# Recognition of a nuclear transport factor 2 family protein by a helical minibinder

A phenylalanine, the last residue but one of its chain, lends its aromatic ring to the site considered here. The target is a nuclear transport factor 2 family protein from Actinomycetes, and the site also takes in a helix that mixes small, acidic and aromatic side chains. The binder is a minibinder of 89 residues. All structures and binding outcomes described here come from computation, and none has been measured.

Target sequence: MITVDNTLAERIRSLFAAVDNRDTAALAELFDDNITFRFGSADPIDGKEAVLSTSEAFLGSLAGIRHEIENLWQVDTDRVVVTMTVHYDRTDGGKVSLPCVNTFRIRDNHITEYQIYMDVNPVFA

Starting binder sequence: NKPPGDYTKGEIILNVVFMIGALAVAKNDEDRVRKARAILEFLRDNGAAAQLVKMFINYMKRHYGDDEHLKEIMKELRELLEEALRREQ

Folding the sequences together gives this model.
């Protein structure tokens, strides 16, 4: 049986709530100053300011987003894997729901590594 | 007559998103101007949709306001938005 530290789970759920609500201040509190972020095969982005701006820009290309968590697995002392369906509201009124996996490293209650694995192309088709 | 790289609509959006991330950590005013101009030219070269141009304009206003170094880029972005809006009518 896989057991998750409730503190880690709460931090991760807070992340998705912050993204869904476009709450930049909440994201800034969750991210480590030296966070590393990757989306699919794109080059990694380092640093809280860059990651926050990237997030703002991506969310700004959408009318809405909602993360539906399906599984949250702690796979090491400081690593979490989340499987989910992400619901996107497009700016043209279309709606798309896609499977997604996120992986995280969390140290001192701050996210230090964040990777997103999905095919996002249908969102923008 | 194709844009460099022949990007899909999604690829254009994602490239701009990541370029904005790089812009955010520009080292100085000169670097910031260079990075913002690269985004402008990318939007122009790929015939970006008005919504994406508008998103970048809003980002620039929010984070840099009336920064004198970025005035010309802001003017060019507004012109690009007008062009995109006409194209989409």
């Amino acid at each position: 049986m896989i057991t998750v530290d409730n503190t880690l789970a709460e931090r991760i759920r807070s992340l998705f709530a912050a993204v869904d609500n476009r709450d930049t201040a909440a994201l800034a509190e969750l991210f480590d100053d030296n966070i590393t972020f990757r989306f699919g095969s794109a080059d990694p982005i380092d640093g809280k300011e860059a990651v926050l701006s990237t997030s703002e820009a991506f969310l700004g290309s959408l009318a809405g987003i909602r993360h539906e968590i399906e599984n949250l697995w702690q796979v090491d002392t400081d690593r979490v894997v989340v499987t989910m369906t992400v619901h996107y509201d497009r700016t043209d009124g279309g709606k798309v729901s896609l499977p997604c996996v996120n992986t995280f490293r969390i140290r001192d209650n701050h996210i230090t590594e964040y990777q997103i694995y999905m095919d996002v192309n249908p969102v923008f088709a | 007559n194709k844009p460099p790289g022949d990007y899909t609509k999604g690829e254009i959006i994602l490239n701009v998103v990541f370029m904005i991330g790089a812009l955010a950590v520009a080292k100085n005013d000169e670097d910031r101007v260079r990075k913002a101009r690269a985004i402008l030219e990318f939007l122009r070269d790929n015939g970006a949709a008005a919504q994406l141009v508008k998103m970048f304009i809003n980002y620039m206003k929010r984070h840099y306001g009336d920064d004198e170094h970025l005035k010309e880029i802001m003017k060019e972005l507004r012109e690009l938005l007008e062009e995109a809006l006409r194209r989409e009518q």

In the starting design, binder helix 1 lays hydrophobic side chains against the target: I13 on the phenylalanine, F124, and L14, V17, F18, I20 and V25 along a surface that includes the target helix from A50 to F58. Binder helix 3 adds Q51 and M55, and gathers Y59, R62 and H63 around target E56. Each candidate carries one mutation and is compared with its parent, the best design up to that point.

## 1. Q to H at position 51

Carrying Q to H at position 51, the binder is predicted to interact with the target far more strongly than its parent does. Q51, in helix 3, rests against target loop residue T91, whereas H51 only grazes T91 and S61. The compact ring may suit this spot better than a flexible amide, but the contacts do not explain so large a gain. This candidate becomes the parent.

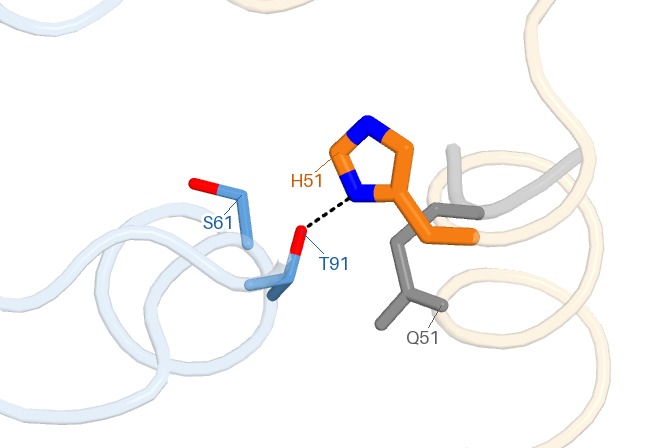
Q to H at position 51, with the old side chain in gray, the new one in orange, and target residues S61 and T91 in blue. The close-ups each come from a single predicted structure, whose polar contacts are dashed; a bond that most other predictions lack is treated as absent in the text.

## 2. I to W at position 20

Compared with the parent, the binder carrying I to W at position 20 shows a large loss of predicted affinity. In the parent, I20 of helix 1 sits against target A57; with tryptophan, the complex cannot be modelled reliably. An alanine lets a neighboring helix come close, probably too close to admit an indole. I20 stays.

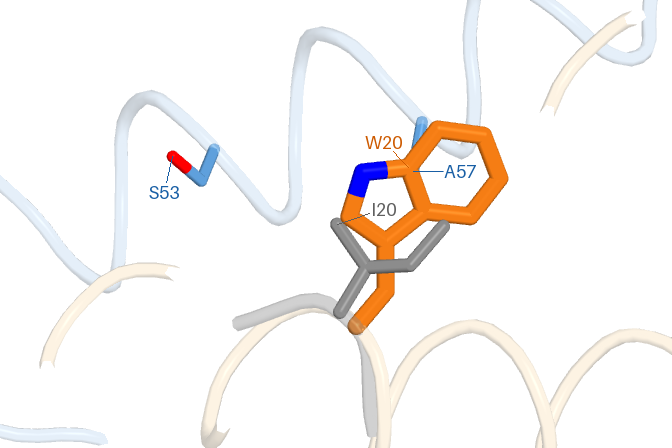
I to W at position 20, overlaid on the parent's pose beside target S53 and A57.

## 3. M to I at position 55

For the variant with M to I at position 55, computed affinity falls steeply. M55 reaches from helix 3 to target A57 and G60, while I55 lies against G60 and S61. Elsewhere, binder I20 gains contact with target S53, but binder V25 and H63 lose their packing against target E49 and E56, respectively. The shorter, branched side chain seems to alter how the binder is seated, and M55 is kept.

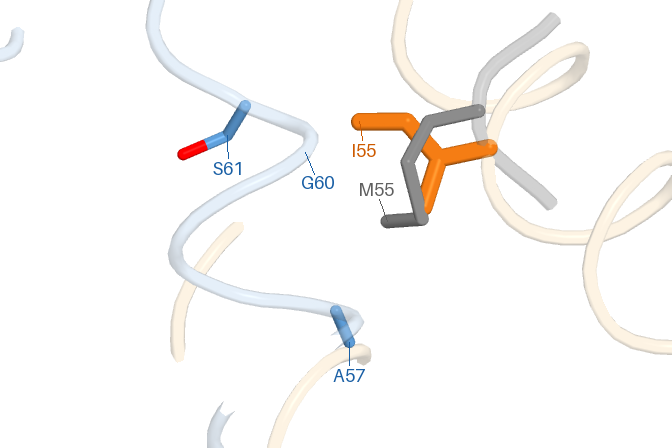
M to I at position 55, with target A57, G60 and S61.

## 4. H to T at position 51

With H to T at position 51, the modelled interaction is weaker than the parent's. The light touch of H51 on target S61 and T91 gives way to a threonine with no lasting contact, plausibly because it is too short to span the gap. The parent keeps H51.

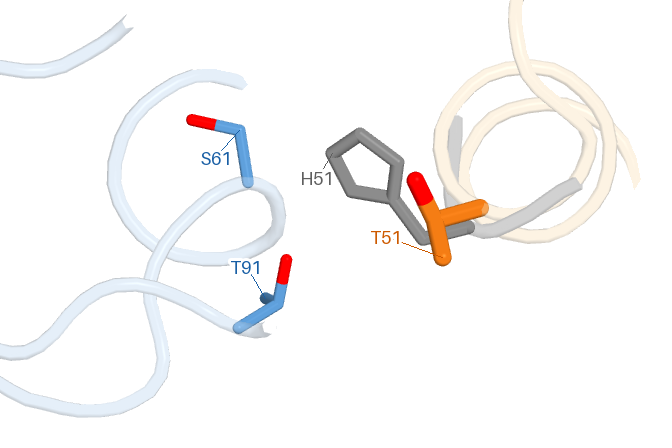
H to T at position 51, near target S61 and T91.

## 5. H to K at position 63

The binder carrying H to K at position 63 shows a large loss of expected affinity. H63, in helix 3, both hydrogen-bonds to target E56 and lies against it. K63 merely brushes E56 and S53, and new packing of binder R62 against E56 does not compensate. An opposite charge on a flexible chain is apparently a poor substitute for a well-placed ring, and H63 remains.

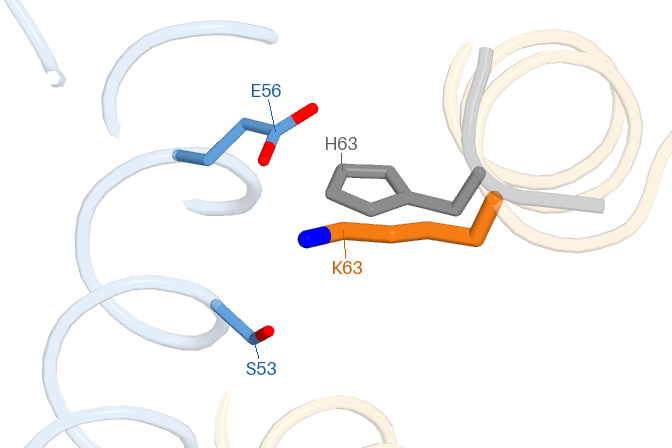
H to K at position 63, with target S53 and E56.

## 6. G to F at position 10

For G to F at position 10, predicted affinity drops far below the parent's. G10, in helix 1, makes glancing contact with target F124, and the variant has no dependable bound arrangement. Two aromatic rings can pack well together, but the glycine may be providing clearance that a phenylalanine removes. The mutation is set aside.

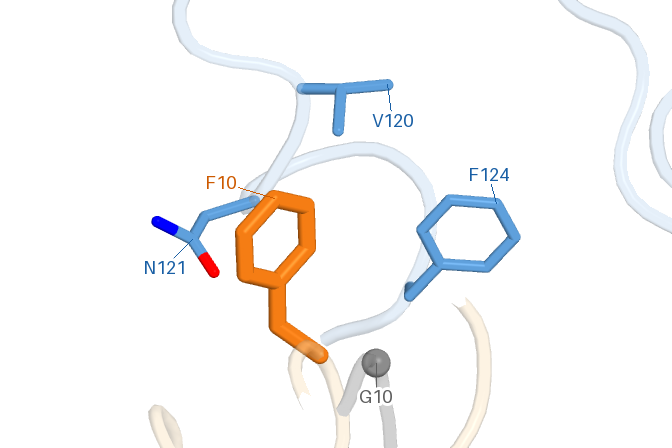
G to F at position 10, beside target V120, N121 and F124.

## 7. M to Q at position 55

Carrying M to Q at position 55, the binder forms a far weaker predicted interaction. Where M55 covers target A57 and G60, the glutamine variant cannot be placed with confidence. Glutamine has nearly the reach of methionine, which suggests that length is not enough: a methyl group and a glycine offer a polar amide little in return for the water it must shed. M55 stays.

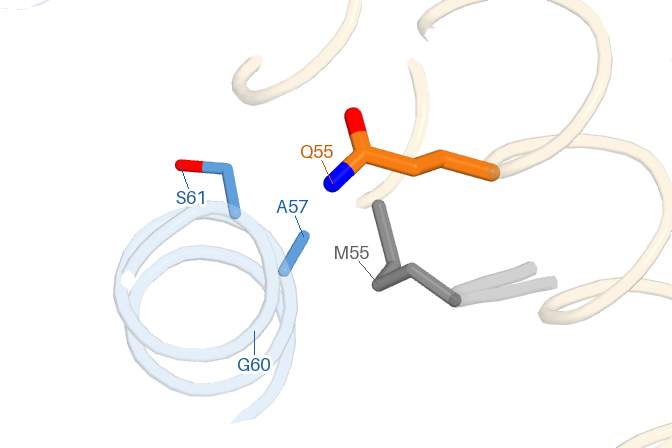
M to Q at position 55, with target A57, G60 and S61.

## 8. V to L at position 17

Relative to the parent, V to L at position 17 brings a large loss of computed affinity. V17 nests among target T54, A57 and F58, at the center of the helix 1 contact surface. The leucine variant yields no trustworthy complex. Since both residues are hydrophobic, the likely difficulty is leucine's extra carbon and different branching in a snug space. V17 is retained.

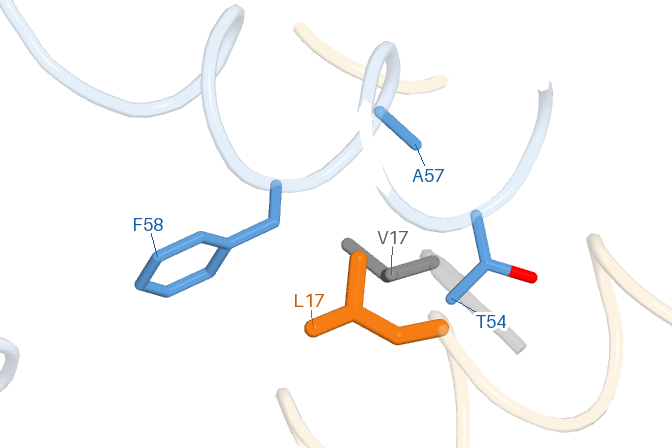
V to L at position 17, among target T54, A57 and F58.

## 9. K to I at position 9

For the variant with K to I at position 9, modelled affinity falls sharply. K9, in helix 1, scarcely reaches target F124, whereas I9 settles against the ring. That would ordinarily look favorable, so the contacts leave this result unexplained. The parent keeps its lysine.

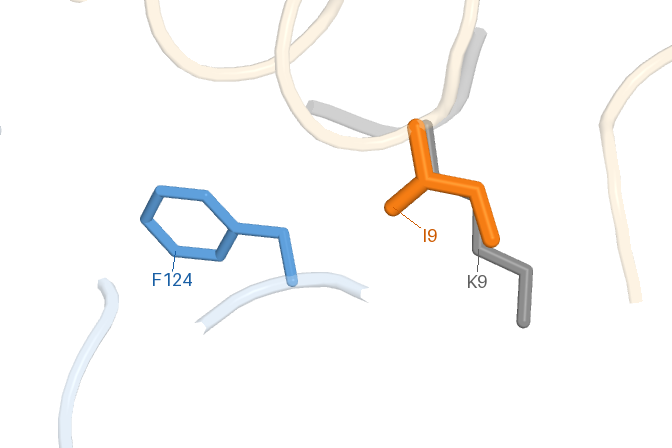
K to I at position 9, next to target F124.

## 10. I to M at position 20

With I to M at position 20, the binder is expected to hold the target far more weakly. The parent's contact between I20 and target A57 has no counterpart to examine, because the variant's placement is uncertain. Methionine is similar in volume but longer and more flexible, so compact shape may matter here as well as hydrophobicity. The parent is unchanged.

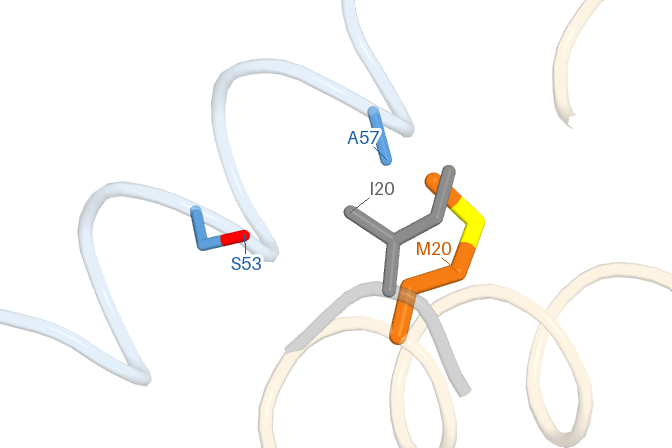
I to M at position 20, with target S53 and A57.

## 11. Y to A at position 59

The binder carrying Y to A at position 59 suffers a large loss of predicted affinity. Y59, in helix 3, hydrogen-bonds to target S53 and lays its ring against S53 and E56. A59 keeps no steady hold on the target, and binder V25 and H63 also lose their packing against target E49 and E56. The tyrosine appears to support the interface beyond its own contacts, and it is kept.

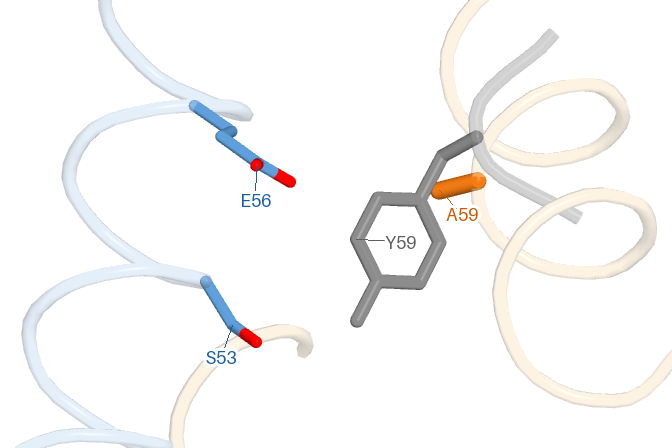
Y to A at position 59, with target S53 and E56.

## 12. M to H at position 55

For M to H at position 55, computed affinity falls a long way. The fit of M55 over target A57 and G60 is replaced by no well-defined binding mode. Taken with the isoleucine and glutamine results, this suggests that the patch prefers a side chain that is at once long, pliable and nonpolar. Methionine again stays.

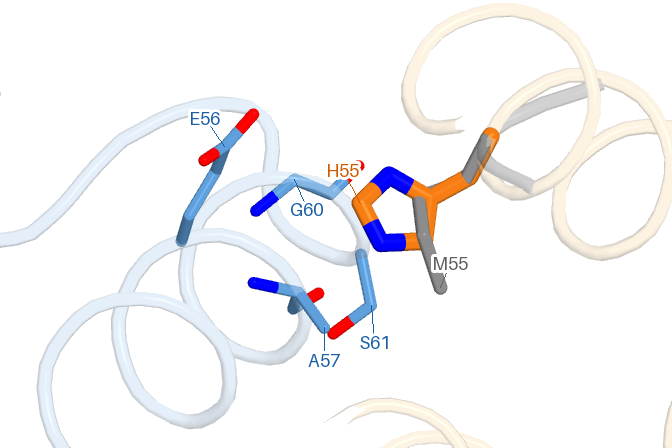
M to H at position 55, overlaid on the parent's pose with target E56, A57, G60 and S61.

## 13. I to K at position 20

Carrying I to K at position 20, the binder has a far weaker modelled interaction than the parent. No reliable complex emerges for the variant. Lysine brings both length and charge to the place where I20 meets the methyl group of target A57, and either could be costly. The mutation is not carried forward.

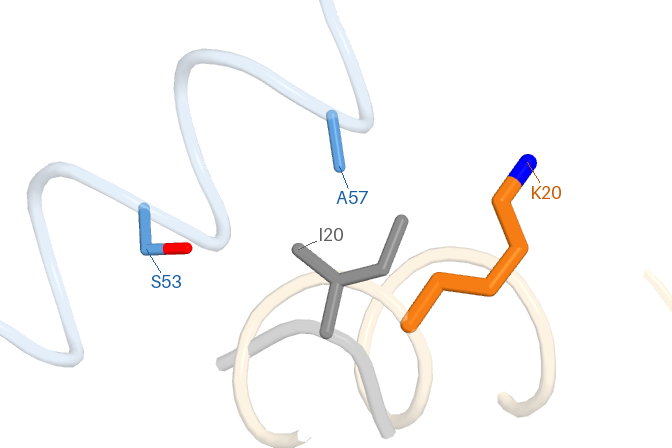
I to K at position 20, near target S53 and A57.

## 14. I to V at position 20

In comparison with the parent, the binder carrying I to V at position 20 shows a gain in predicted affinity. I20 rests on target A57, while V20 rests on both A57 and S53. Valine keeps isoleucine's branching with one carbon fewer, which may let the helices settle together more comfortably. A tight, nonpolar space would also account for the tryptophan, methionine and lysine results. This candidate, with V20 and H51, becomes the parent.

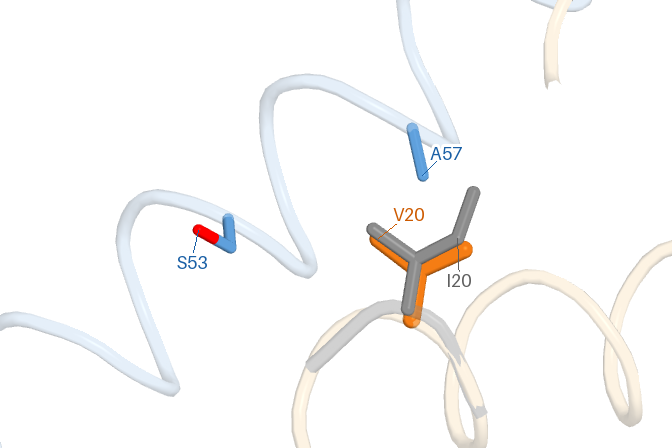
I to V at position 20, with target S53 and A57.

## 15. H to N at position 51

For the variant with H to N at position 51, expected affinity falls. H51 only skims target S61 and T91, whereas N51 lies against T91 and hydrogen-bonds to it. The contacts do not account for the loss, although an exposed hydrogen bond often adds little because it replaces bonds to water. H51 is kept.

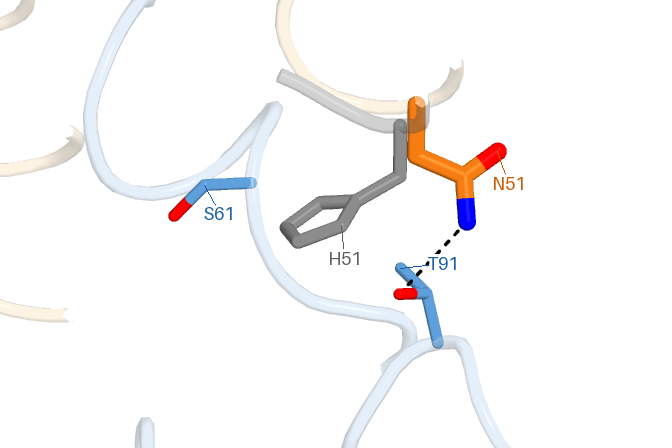
H to N at position 51, with target S61 and T91.

## 16. Y to R at position 59

With Y to R at position 59, the predicted interaction is far weaker than the parent's. Y59 engages target S53 and E56, and although arginine could in principle pair with that glutamate, the variant finds no convincing position on the target. As with alanine, loss of the ring and its hydroxyl is a plausible cause. Y59 remains.

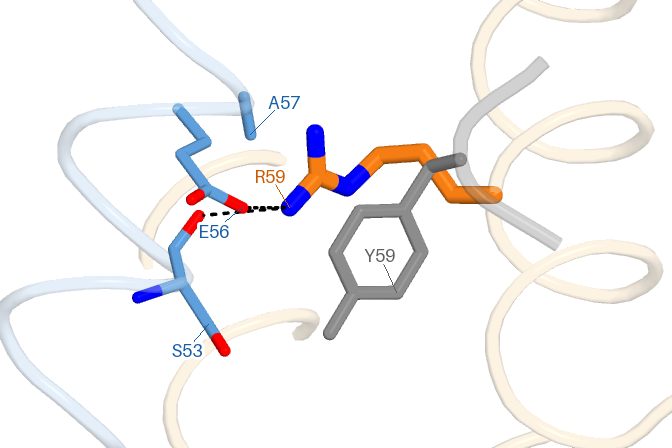
Y to R at position 59, beside target S53, E56 and A57.

## 17. G to W at position 21

The binder carrying G to W at position 21 shows a large loss of modelled affinity. G21, in helix 1, lies just within reach of target A50, S53 and T54, and the tryptophan variant cannot be positioned reliably. The glycine's faint contacts probably mark a close approach between helices, with no cavity large enough for an indole. The parent keeps G21.

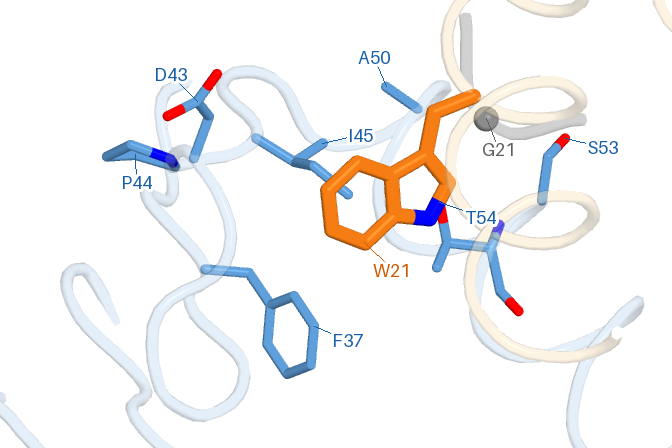
G to W at position 21, overlaid on the parent's pose among target residues including I45, A50, S53 and T54.

## 18. I to V at position 13

For I to V at position 13, predicted affinity rises greatly over the parent's. V13, in helix 1, sits against target F124 just as I13 does, and the differences lie elsewhere. Binder H51 now packs against target T91 and F124, while binder L14 loses contact with target F58. The smaller side chain may allow a shift that brings helix 3 closer to the phenylalanine. The mutation is carried forward.

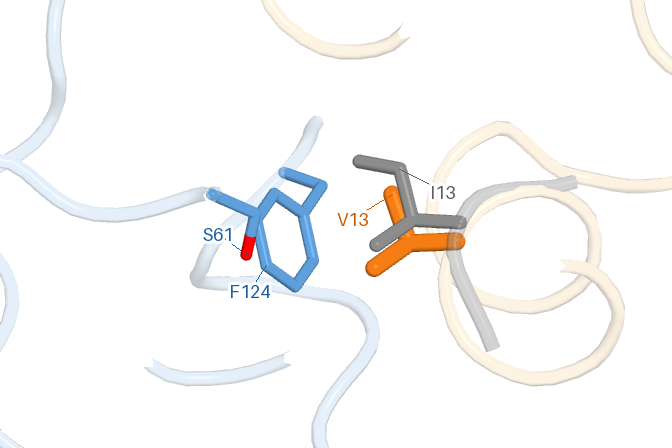
I to V at position 13, with target S61 and F124.

## What the target asks of a binder

The best design of the series combines Q to H at position 51, I to V at position 20 and I to V at position 13. It is predicted to bind far better than the starting design, and its interface is modelled with confidence.

Final binder sequence: NKPPGDYTKGEIVLNVVFMVGALAVAKNDEDRVRKARAILEFLRDNGAAAHLVKMFINYMKRHYGDDEHLKEIMKELRELLEEALRREQ

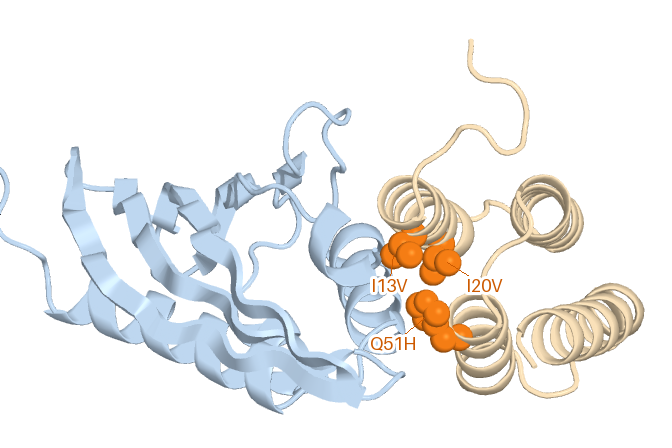
The whole final complex, with the target in pale blue, the binder in pale orange, and the side chains that differ from the start as orange spheres.

On binder helix 1, the predictions favor compact hydrophobic side chains: V13 against target F124, V17 among T54, A57 and F58, and V20 against S53 and A57. Binder L14 and F18 extend this surface to target F39, binder V25 meets E49 and A50, and binder T8 hydrogen-bonds to N121, though none of these positions is varied here.

On binder helix 3, they favor histidine at position 51 beside target T91 and F124, and a flexible, nonpolar methionine at 55 over A57 and G60. Tyrosine at 59 and histidine at 63 each combine ring packing with a hydrogen bond, to target S53 and E56 respectively, alongside the salt bridge from binder R62 to E56.

The predictions disfavor large aromatics in place of binder glycines 10 and 21, longer side chains at 17 and 20, isoleucine for lysine at 9, branched or polar replacements at 55, and flexible cations in place of the rings at 59 and 63. Overall they favor a close fit between helices, and an added hydrogen bond or hydrophobic contact does not by itself ensure stronger computed binding.